The target is a DUF1579 family protein from Bacteroidota.

Target sequence: MIKKLTLILLIIQSFTMNAQEKDPWSVYMTPTSIHELFSKYEGEFQMEIEMNGLNEPVLISSSHKMILGGRFLELKQKGKMMGMDYESIYTIGYNTIDSTISMTTITNMGTGTLALQGEWNENTKTATLYGKLTNPVSKQSINVRQTLEFIDDNTIIIQSFDQEEDKPEKKTVEYKFVRL

Starting minibinder sequence: GENYDGLTEDEAQVVVFDLINEIMAIVKELEEGSDPDDPDDLIDLMFAEQVKMVVMRVIAMPMRGVGDPRDSAKELRALLKLARAQQRKHRRRK

The two are predicted to dock like this:
């Protein structure tokens, strides 16, 4: 009788000692300082698109807001690219359990979704993200690497690098978001 | 006339964007000068939409690091000739 009660109390004490650690579901569900950083980039920006051979950057309006209870930053673009209607949506997230950055991009230039993941560097406020696309002509996979930099309170830079199988990686485009 | 094979990729990419600018200036003229309720103007608007589809594809290729800009320049030069012919037809009706 007494030995069983003692064992039960020891088990309860073990649970209470572990209760000093944050509950994993609470950690997973709760925005952190990184999501607060993302929230500083709400508002109206201009996206500057640079590509090799383009004399002047293409300038497109970008409207940014935190969504889903402060857990994701949405960057929504609408404007003209060389006289044609252009729209795109970026969604940036941070998973508090595995410390990964995610970024998805969809545009009116195709039906493919670019889904990227990578590691966050808190010291530099940067991430390098990886994903894949399919070349619509060759059907071969394209390895995509993008760098995401929160330069200062008014500036985000995304650089994009594509690598088709058996070819060297090359920089394809740079996006610079500057607060209006 | 349509030989861009002697250009580097970087040089050809400049030519591609220059051709796009010329083509899109014509598209803008067709779109702004056309009434969709006029059957002849509707043809110009439909042509402009087809041109924009080609141009969009050509812009998307370098953003994905695919294709050869020398081939794109050849295609766009042919498209520019067609666009100029359509522009002349449009102007004659006005």
């Amino acid at each position: 009788m007494i030995k069983k009660l003692t064992l039960i109390l020891l088990i309860i004490q073990s649970f209470t000692m572990n209760a000093q650690e944050k509950d994993p579901w609470s950690v997973y569900m709760t925005p952190t300082s990184i999501h607060e950083l993302f929230s500083k980039y709400e508002g109206e920006f201009q996206m500057e698109i640079e590509m090799n051979g383009l004399n002047e950057p293409v300038l497109i309006s970008s409207s940014h807001k935190m969504i889903l209870g402060g857990r994701f930053l949405e960057l929504k673009q609408k404007g003209k690219m060389m006289g044609m209607d252009y729209e795109s949506i970026y969604t940036i997230g941070y998973n508090t359990i595995d410390s990964t950055i995610s970024m998805t991009t969809i545009t009116n230039m195709g039906t493919g979704t670019l889904a990227l993941q990578g590691e966050w560097n808190e010291n530099t406020k940067t991430a390098t993200l990886y994903g894949k696309l399919t070349n619509p002509v060759s059907k071969q996979s394209i390895n995509v690497r993008q760098t995401l930099e929160f330069i200062d309170d008014n500036t985000i830079i995304i650089q994009s690098f594509d690598q088709e199988e058996d070819k060297p990686e090359k920089k394809t485009v740079e996006y610079k978001f500057v607060r209006l | 006339g349509e030989n861009y094979d002697g250009l580097t990729e970087d040089e050809a990419q400049v030519v591609v964007f220059d051709l796009i600018n010329e083509i899109m200036a014509i598209v803008k003229e067709l779109e702004e000068g056309s009434d969709p309720d006029d059957p002849d103007d509707l043809i110009d608007l439909m042509f402009a939409e087809q041109v924009k589809m080609v141009v969009m594809r050509v812009i998307a290729m370098p953003m994905r690091g695919v294709g050869d800009p020398r081939d794109s320049a050849k295609e766009l030069r042919a498209l520019l000739k067609l666009a100029r012919a359509q522009q002349r037809k449009h102007r004659r009706r006005k």

All structures and binding effects here are computed estimates that only experiments could confirm.

## Candidate 1

True or false: changing the binder's phenylalanine 17 to tyrosine and aspartate 18 to tyrosine would outperform the starting design.

Result: False, it is predicted to underperform. Originally, Phe17 in the first helix rests against the target's Met51, Gly53, Leu54 and Met82, while Asp18 grazes target Asn55. The candidate cannot be placed reliably, so contacts offer no explanation.

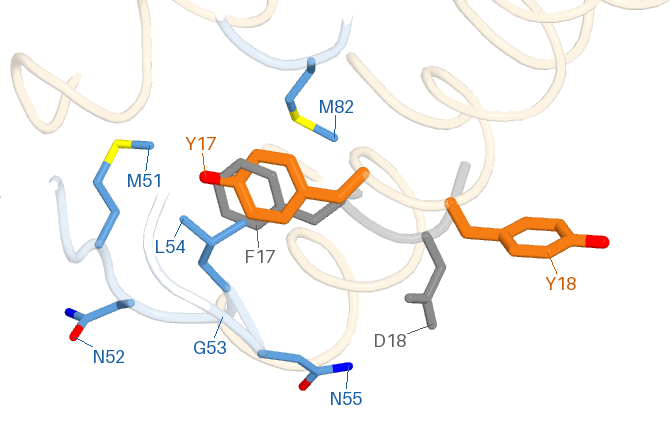
Phenylalanine 17 and aspartate 18 to tyrosine near target Met51, Leu54 and Asn55, with old side chains gray, new ones orange and target residues blue. The close-ups each come from a single predicted structure, whose polar contacts are dashed; the text counts only contacts that most of the models share.

## Candidate 2

Does changing phenylalanine 17 to tryptophan and arginine 64 to methionine reduce the binder's affinity?

Result: No, predicted affinity rises. Trp17 keeps the target's Met51, Gly53 and Leu54, gives up Met82, and hydrogen-bonds to the backbone of Asn52, which phenylalanine's ring cannot do. Met64, in the second helix, meets target Leu133 as arginine did, but without a charge. Either could help, despite binder Glu9 losing its salt bridge to target Lys170. This becomes the current lead.

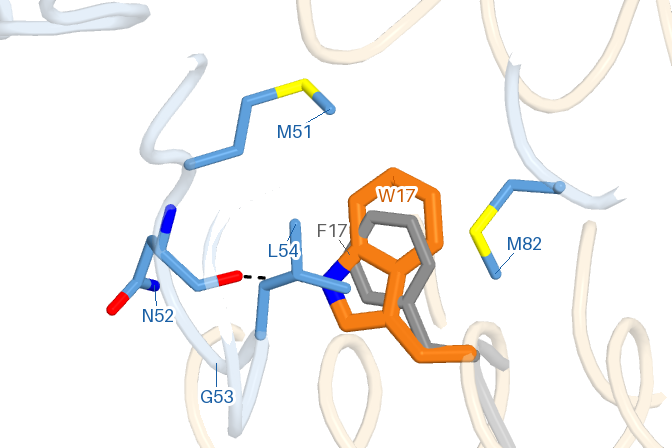
Phenylalanine 17 to tryptophan beside target Met51, Asn52, Gly53, Leu54 and Met82.

## Candidate 3

Can you tell whether lysine 28 to glutamate, with methionine 64 to arginine, improves or worsens binding?

Result: It worsens predicted binding. Binder position 28 makes no lasting contact either way. Arg64 still meets target Leu133, and the binder's Glu9 salt bridge returns. That leucine may prefer an uncharged neighbour, though the charge reversal at 28 could also matter.

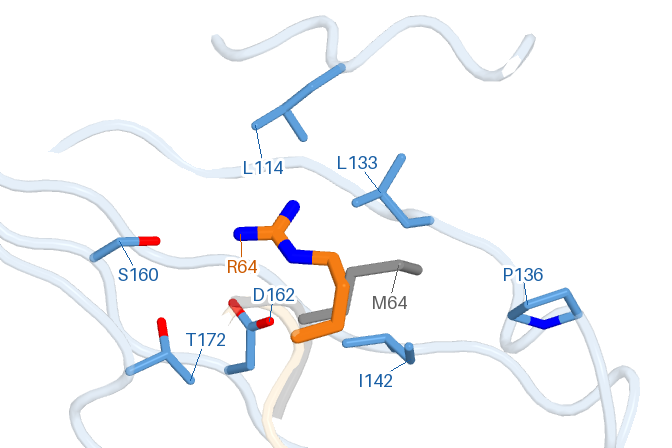
Methionine 64 to arginine near target Leu114, Leu133 and Ile142.

## Candidate 4

Could isoleucine 59 to proline and methionine 64 to lysine cost the binder some grip?

Result: Yes, the modelled grip loosens sharply. In the current lead, Ile59 nestles among the target's Met81, Met82, Met84 and Met109, and Met64 meets its Leu133. No dependable pose emerges for the candidate. Proline may disrupt the second helix, and lysine may put a charge against a nonpolar surface.

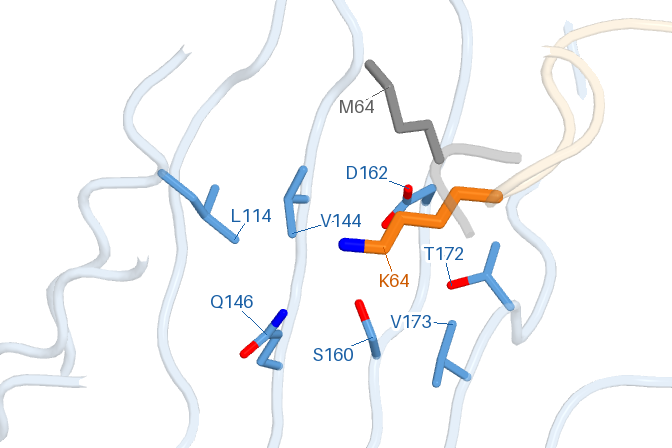
Methionine 64 to lysine, laid onto the earlier design's pose, near target Leu114, Val144 and Asp162.

## Candidate 5

Weaker or stronger: the binder with valine 14 to lysine and aspartate 37 to glutamate?

Result: Neither, the prediction is about level. Lys14 lies against target Gly53 as valine did, perhaps using its hydrocarbon stem, and binder loop position 37 still has no steady partner. Neither replacement is kept.

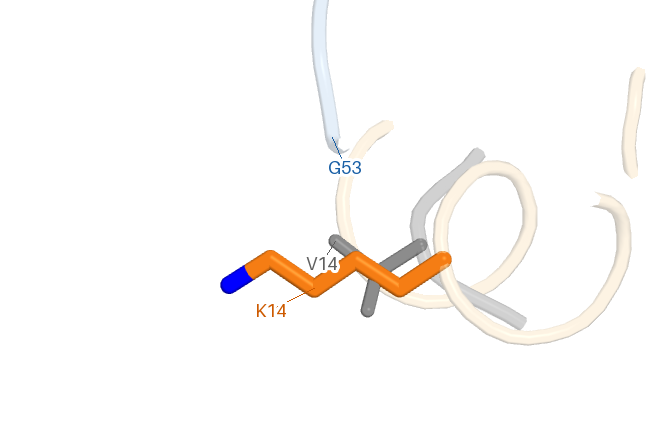
Valine 14 to lysine beside target Gly53.

## Candidate 6

True or false: isoleucine 59 to tyrosine with glycine 65 to arginine would outbind the current lead.

Result: False, it is expected to fall far short. The binder shifts, and Tyr59 holds none of isoleucine's four target methionines. Arg65, replacing a loop glycine that hardly met the target, reaches its Met51 and the Thr172 backbone. Binder Met61 and Pro62 gain contacts, but Met63 loses three target methionines. Added bulk at either position may dislodge the helix.

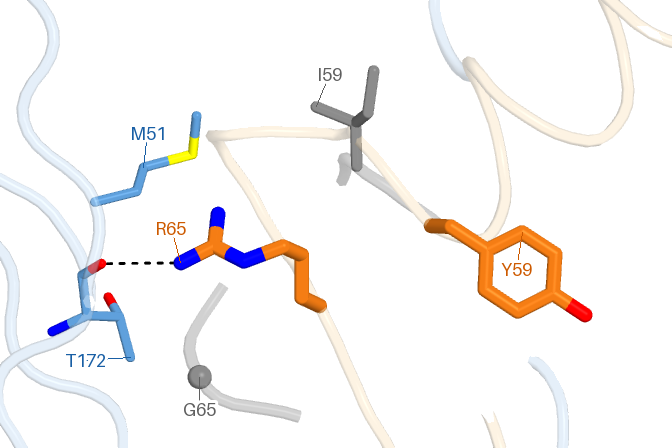
Glycine 65 to arginine and isoleucine 59 to tyrosine, with the old binder laid onto the new pose, and target Met51 and Thr172.

## Candidate 7

Do glutamate 9 to glutamine and aspartate 10 to tyrosine lower affinity?

Result: No, computed affinity stays about the same. Gln9 drops a faint contact with target Lys170. Tyr10 trades aspartate's hydrogen bond to target Asn52 for packing against Asn52 and Gly53, suggesting that bond is replaceable. The current lead stands.

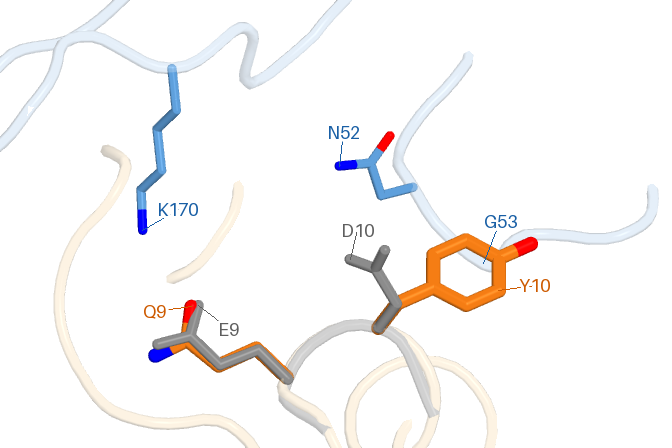
Aspartate 10 to tyrosine and glutamate 9 to glutamine near target Asn52, Gly53 and Lys170.

## Candidate 8

Is binding improved or worsened by aspartate 10 to histidine and tryptophan 17 to valine?

Result: Worsened, by prediction. His10 preserves the hydrogen bond to target Asn52. Val17 touches the target's Gly53, Leu54 and Met82, but loses Met51 and the backbone hydrogen bond. The missing ring is the likelier cause, and new contacts from binder Gln13 and Pro62 do not compensate.

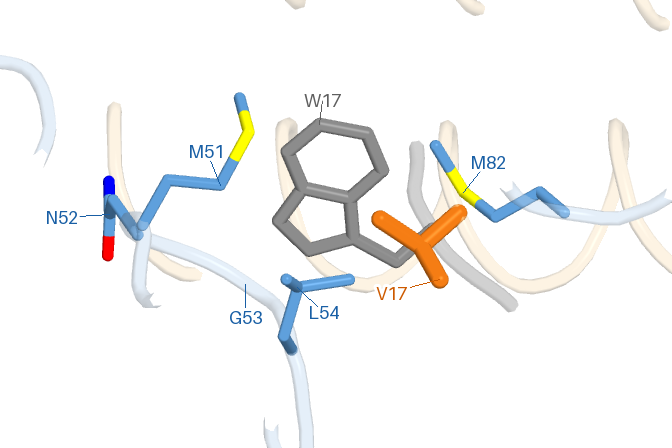
Tryptophan 17 to valine beside target Met51, Asn52, Gly53, Leu54 and Met82.

## Candidate 9

Might isoleucine 20 to asparagine and valine 66 to isoleucine loosen the binder's hold?

Result: No, the predicted hold is much as before. Asn20 largely gives up isoleucine's packing on target Met82. Ile66 keeps valine's target partners, Asn135 and Ile142, and binder Met64 now reaches Ile142 too. A small loss and gain may cancel. Neither replacement carries forward.

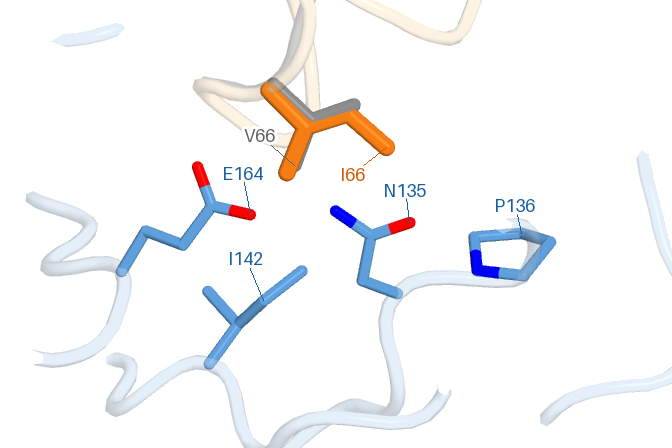
Valine 66 to isoleucine near target Asn135, Pro136 and Ile142.

## Candidate 10

Weaker or stronger: methionine 63 to phenylalanine with glycine 65 to leucine?

Result: Much weaker, as modelled. Phe63 retains the target's Met51, Met81, Met109 and Val173 and adds Tyr175. Leu65 presses on target Asp162, Lys170 and Thr172, which glycine only skimmed. Other contacts appear, but binder Ile59 loses target Met109, and binder Val66 loses target Ile142. Contacts alone do not explain so large a drop; a rigid ring may fit poorly, or leucine may crowd polar groups.

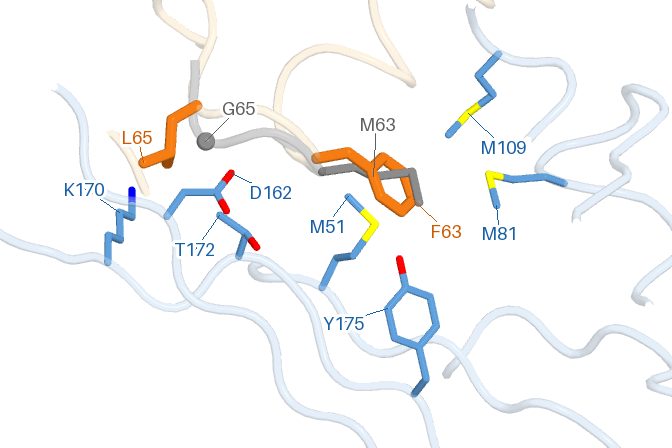
Methionine 63 to phenylalanine and glycine 65 to leucine near target Met51, Met109, Asp162, Lys170 and Tyr175.

## Candidate 11

True or false: methionine 24 to phenylalanine with lysine 52 to glutamate would beat the current lead.

Result: False, it is predicted to bind less well. Phe24 keeps methionine's contacts with target Gly83 and Met84. Glu52, in the second helix, scarcely reaches that Met84, which lysine lay against. Losing lysine's long stem may matter, though the ring at 24 could contribute.

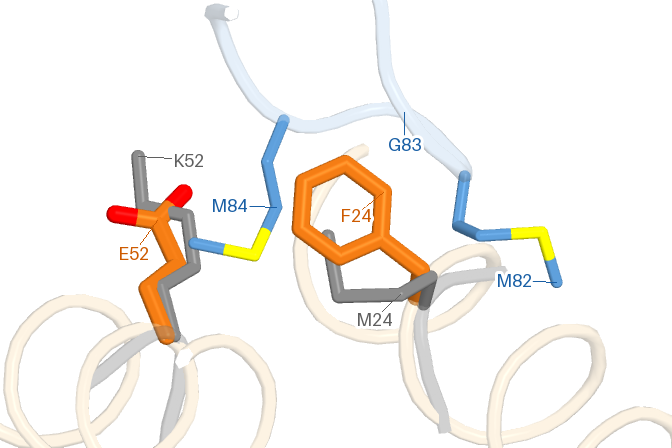
Methionine 24 to phenylalanine and lysine 52 to glutamate near target Met82, Gly83 and Met84.

## Candidate 12

Does changing aspartate 10 to isoleucine and asparagine 21 to phenylalanine reduce affinity?

Result: No, it raises computed affinity. Ile10 packs against target Asn52 instead of hydrogen-bonding to it. Where asparagine only brushed target Met82, Phe21 settles on target Leu54, plausibly covering more nonpolar surface. Binder Glu9 regains its salt bridge, and binder Met63 forms a backbone hydrogen bond with target Thr172. Both replacements enter the current lead.

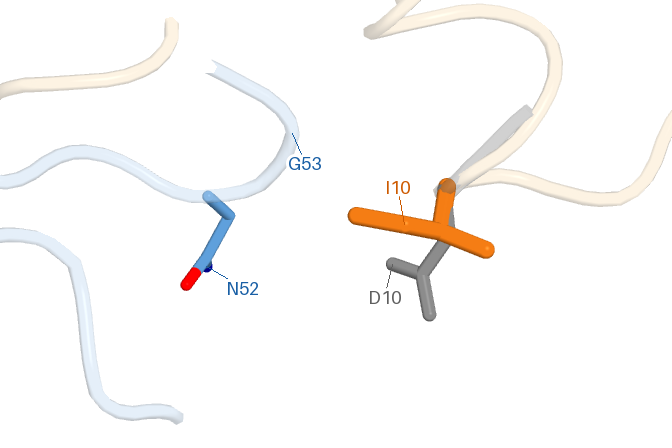
Aspartate 10 to isoleucine beside target Asn52 and Gly53.

## Candidate 13

Can you say whether methionine 56 to leucine and isoleucine 59 to leucine help or hurt binding?

Result: They hurt it in the model. Leu56 keeps target Met109 but loses Met84. Leu59 meets the same three target methionines as isoleucine, yet binder Met63 loses its backbone hydrogen bond. Reach and shape seem to matter here, beyond being nonpolar.

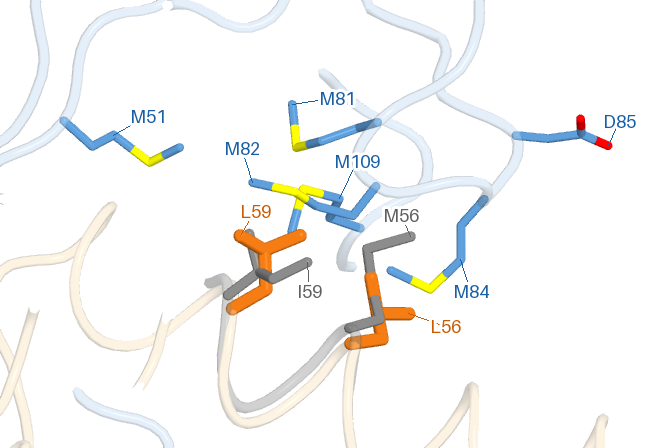
Isoleucine 59 and methionine 56 to leucine near target Met81, Met82, Met84 and Met109.

## Candidate 14

Could isoleucine 59 to arginine and alanine 60 to leucine weaken the grip?

Result: Yes, the expected grip is far looser. Arg59 hydrogen-bonds to the backbone of target Met81 and trades Met109 for Met84. Leu60 packs on target Met109, which alanine only grazed, while binder Met56 loses that contact and Met63 its backbone bond. A charge among methionines is probably costly, and leucine may add crowding.

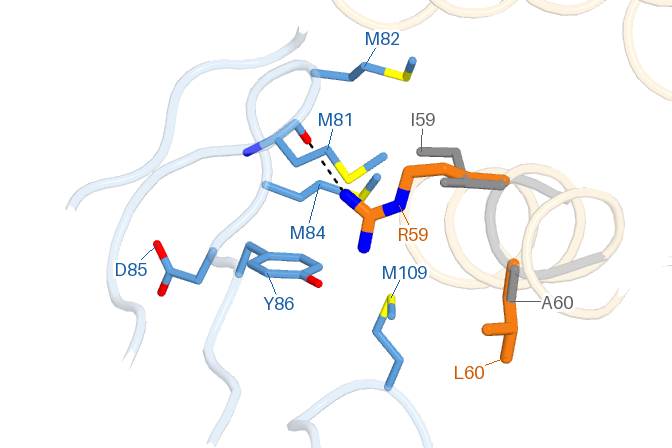
Isoleucine 59 to arginine and alanine 60 to leucine near target Met81, Met82, Met84 and Met109.

## Candidate 15

Weaker or stronger: glutamine 13 to tyrosine with proline 62 to isoleucine?

Result: Stronger, in prediction. Glutamine hardly met target Asn52; Tyr13 packs against it and hydrogen-bonds to target Lys170. Ile62, like proline, makes only glancing contact, but may steady the second helix. Binder Met63 gains target Tyr175, while binder Ile10 loses target Asn52. Either replacement could explain the gain, and both are kept.

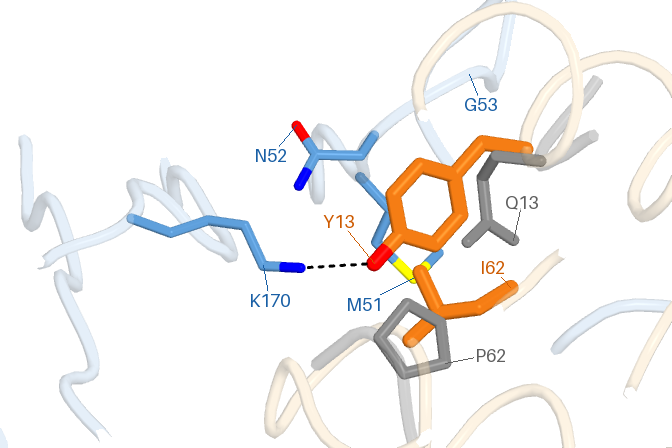
Glutamine 13 to tyrosine and proline 62 to isoleucine near target Met51, Asn52, Gly53 and Lys170.

## What the predictions favor

Candidate 15 is the best overall, with a confidently modelled interface and far better predicted binding than the start. It carries Ile10, Tyr13, Trp17, Phe21, Ile62 and Met64.

Final sequence: GENYDGLTEIEAYVVVWDLIFEIMAIVKELEEGSDPDDPDDLIDLMFAEQVKMVVMRVIAMIMMGVGDPRDSAKELRALLKLARAQQRKHRRRK

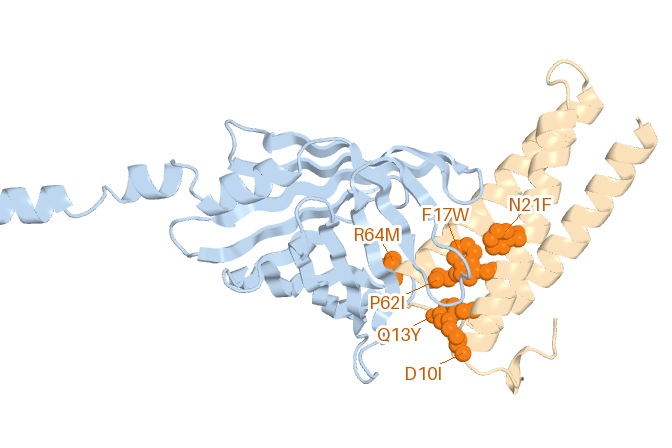
The final complex, target pale blue and binder pale orange, with side chains that differ from the start as orange spheres.

Because replacements come in pairs, each position's preference is an inference. On the binder's first helix, the predictions favor aromatic rings along the target's Met51 to Leu54 loop: Trp17 and Tyr13, which also form hydrogen bonds, and Phe21. Binder Glu9 supplies a salt bridge to target Lys170, though one that can be traded away, and positions 10, 14 and 20 appear tolerant.

On the second helix, they favor Met56, Ile59 and Met63 against the target's methionine-rich patch, Lys52's long stem beside target Met84, and uncharged Met64 beside target Leu133. In the following loop, binder Val66 or isoleucine suits target Asn135 and Ile142.

They argue against replacing binder Ile59, especially with proline, tyrosine or arginine, enlarging Gly65, shrinking Trp17 or putting a positive charge at 64. This target appears to want closely fitted nonpolar side chains, and extra contacts alone do not ensure better predicted binding.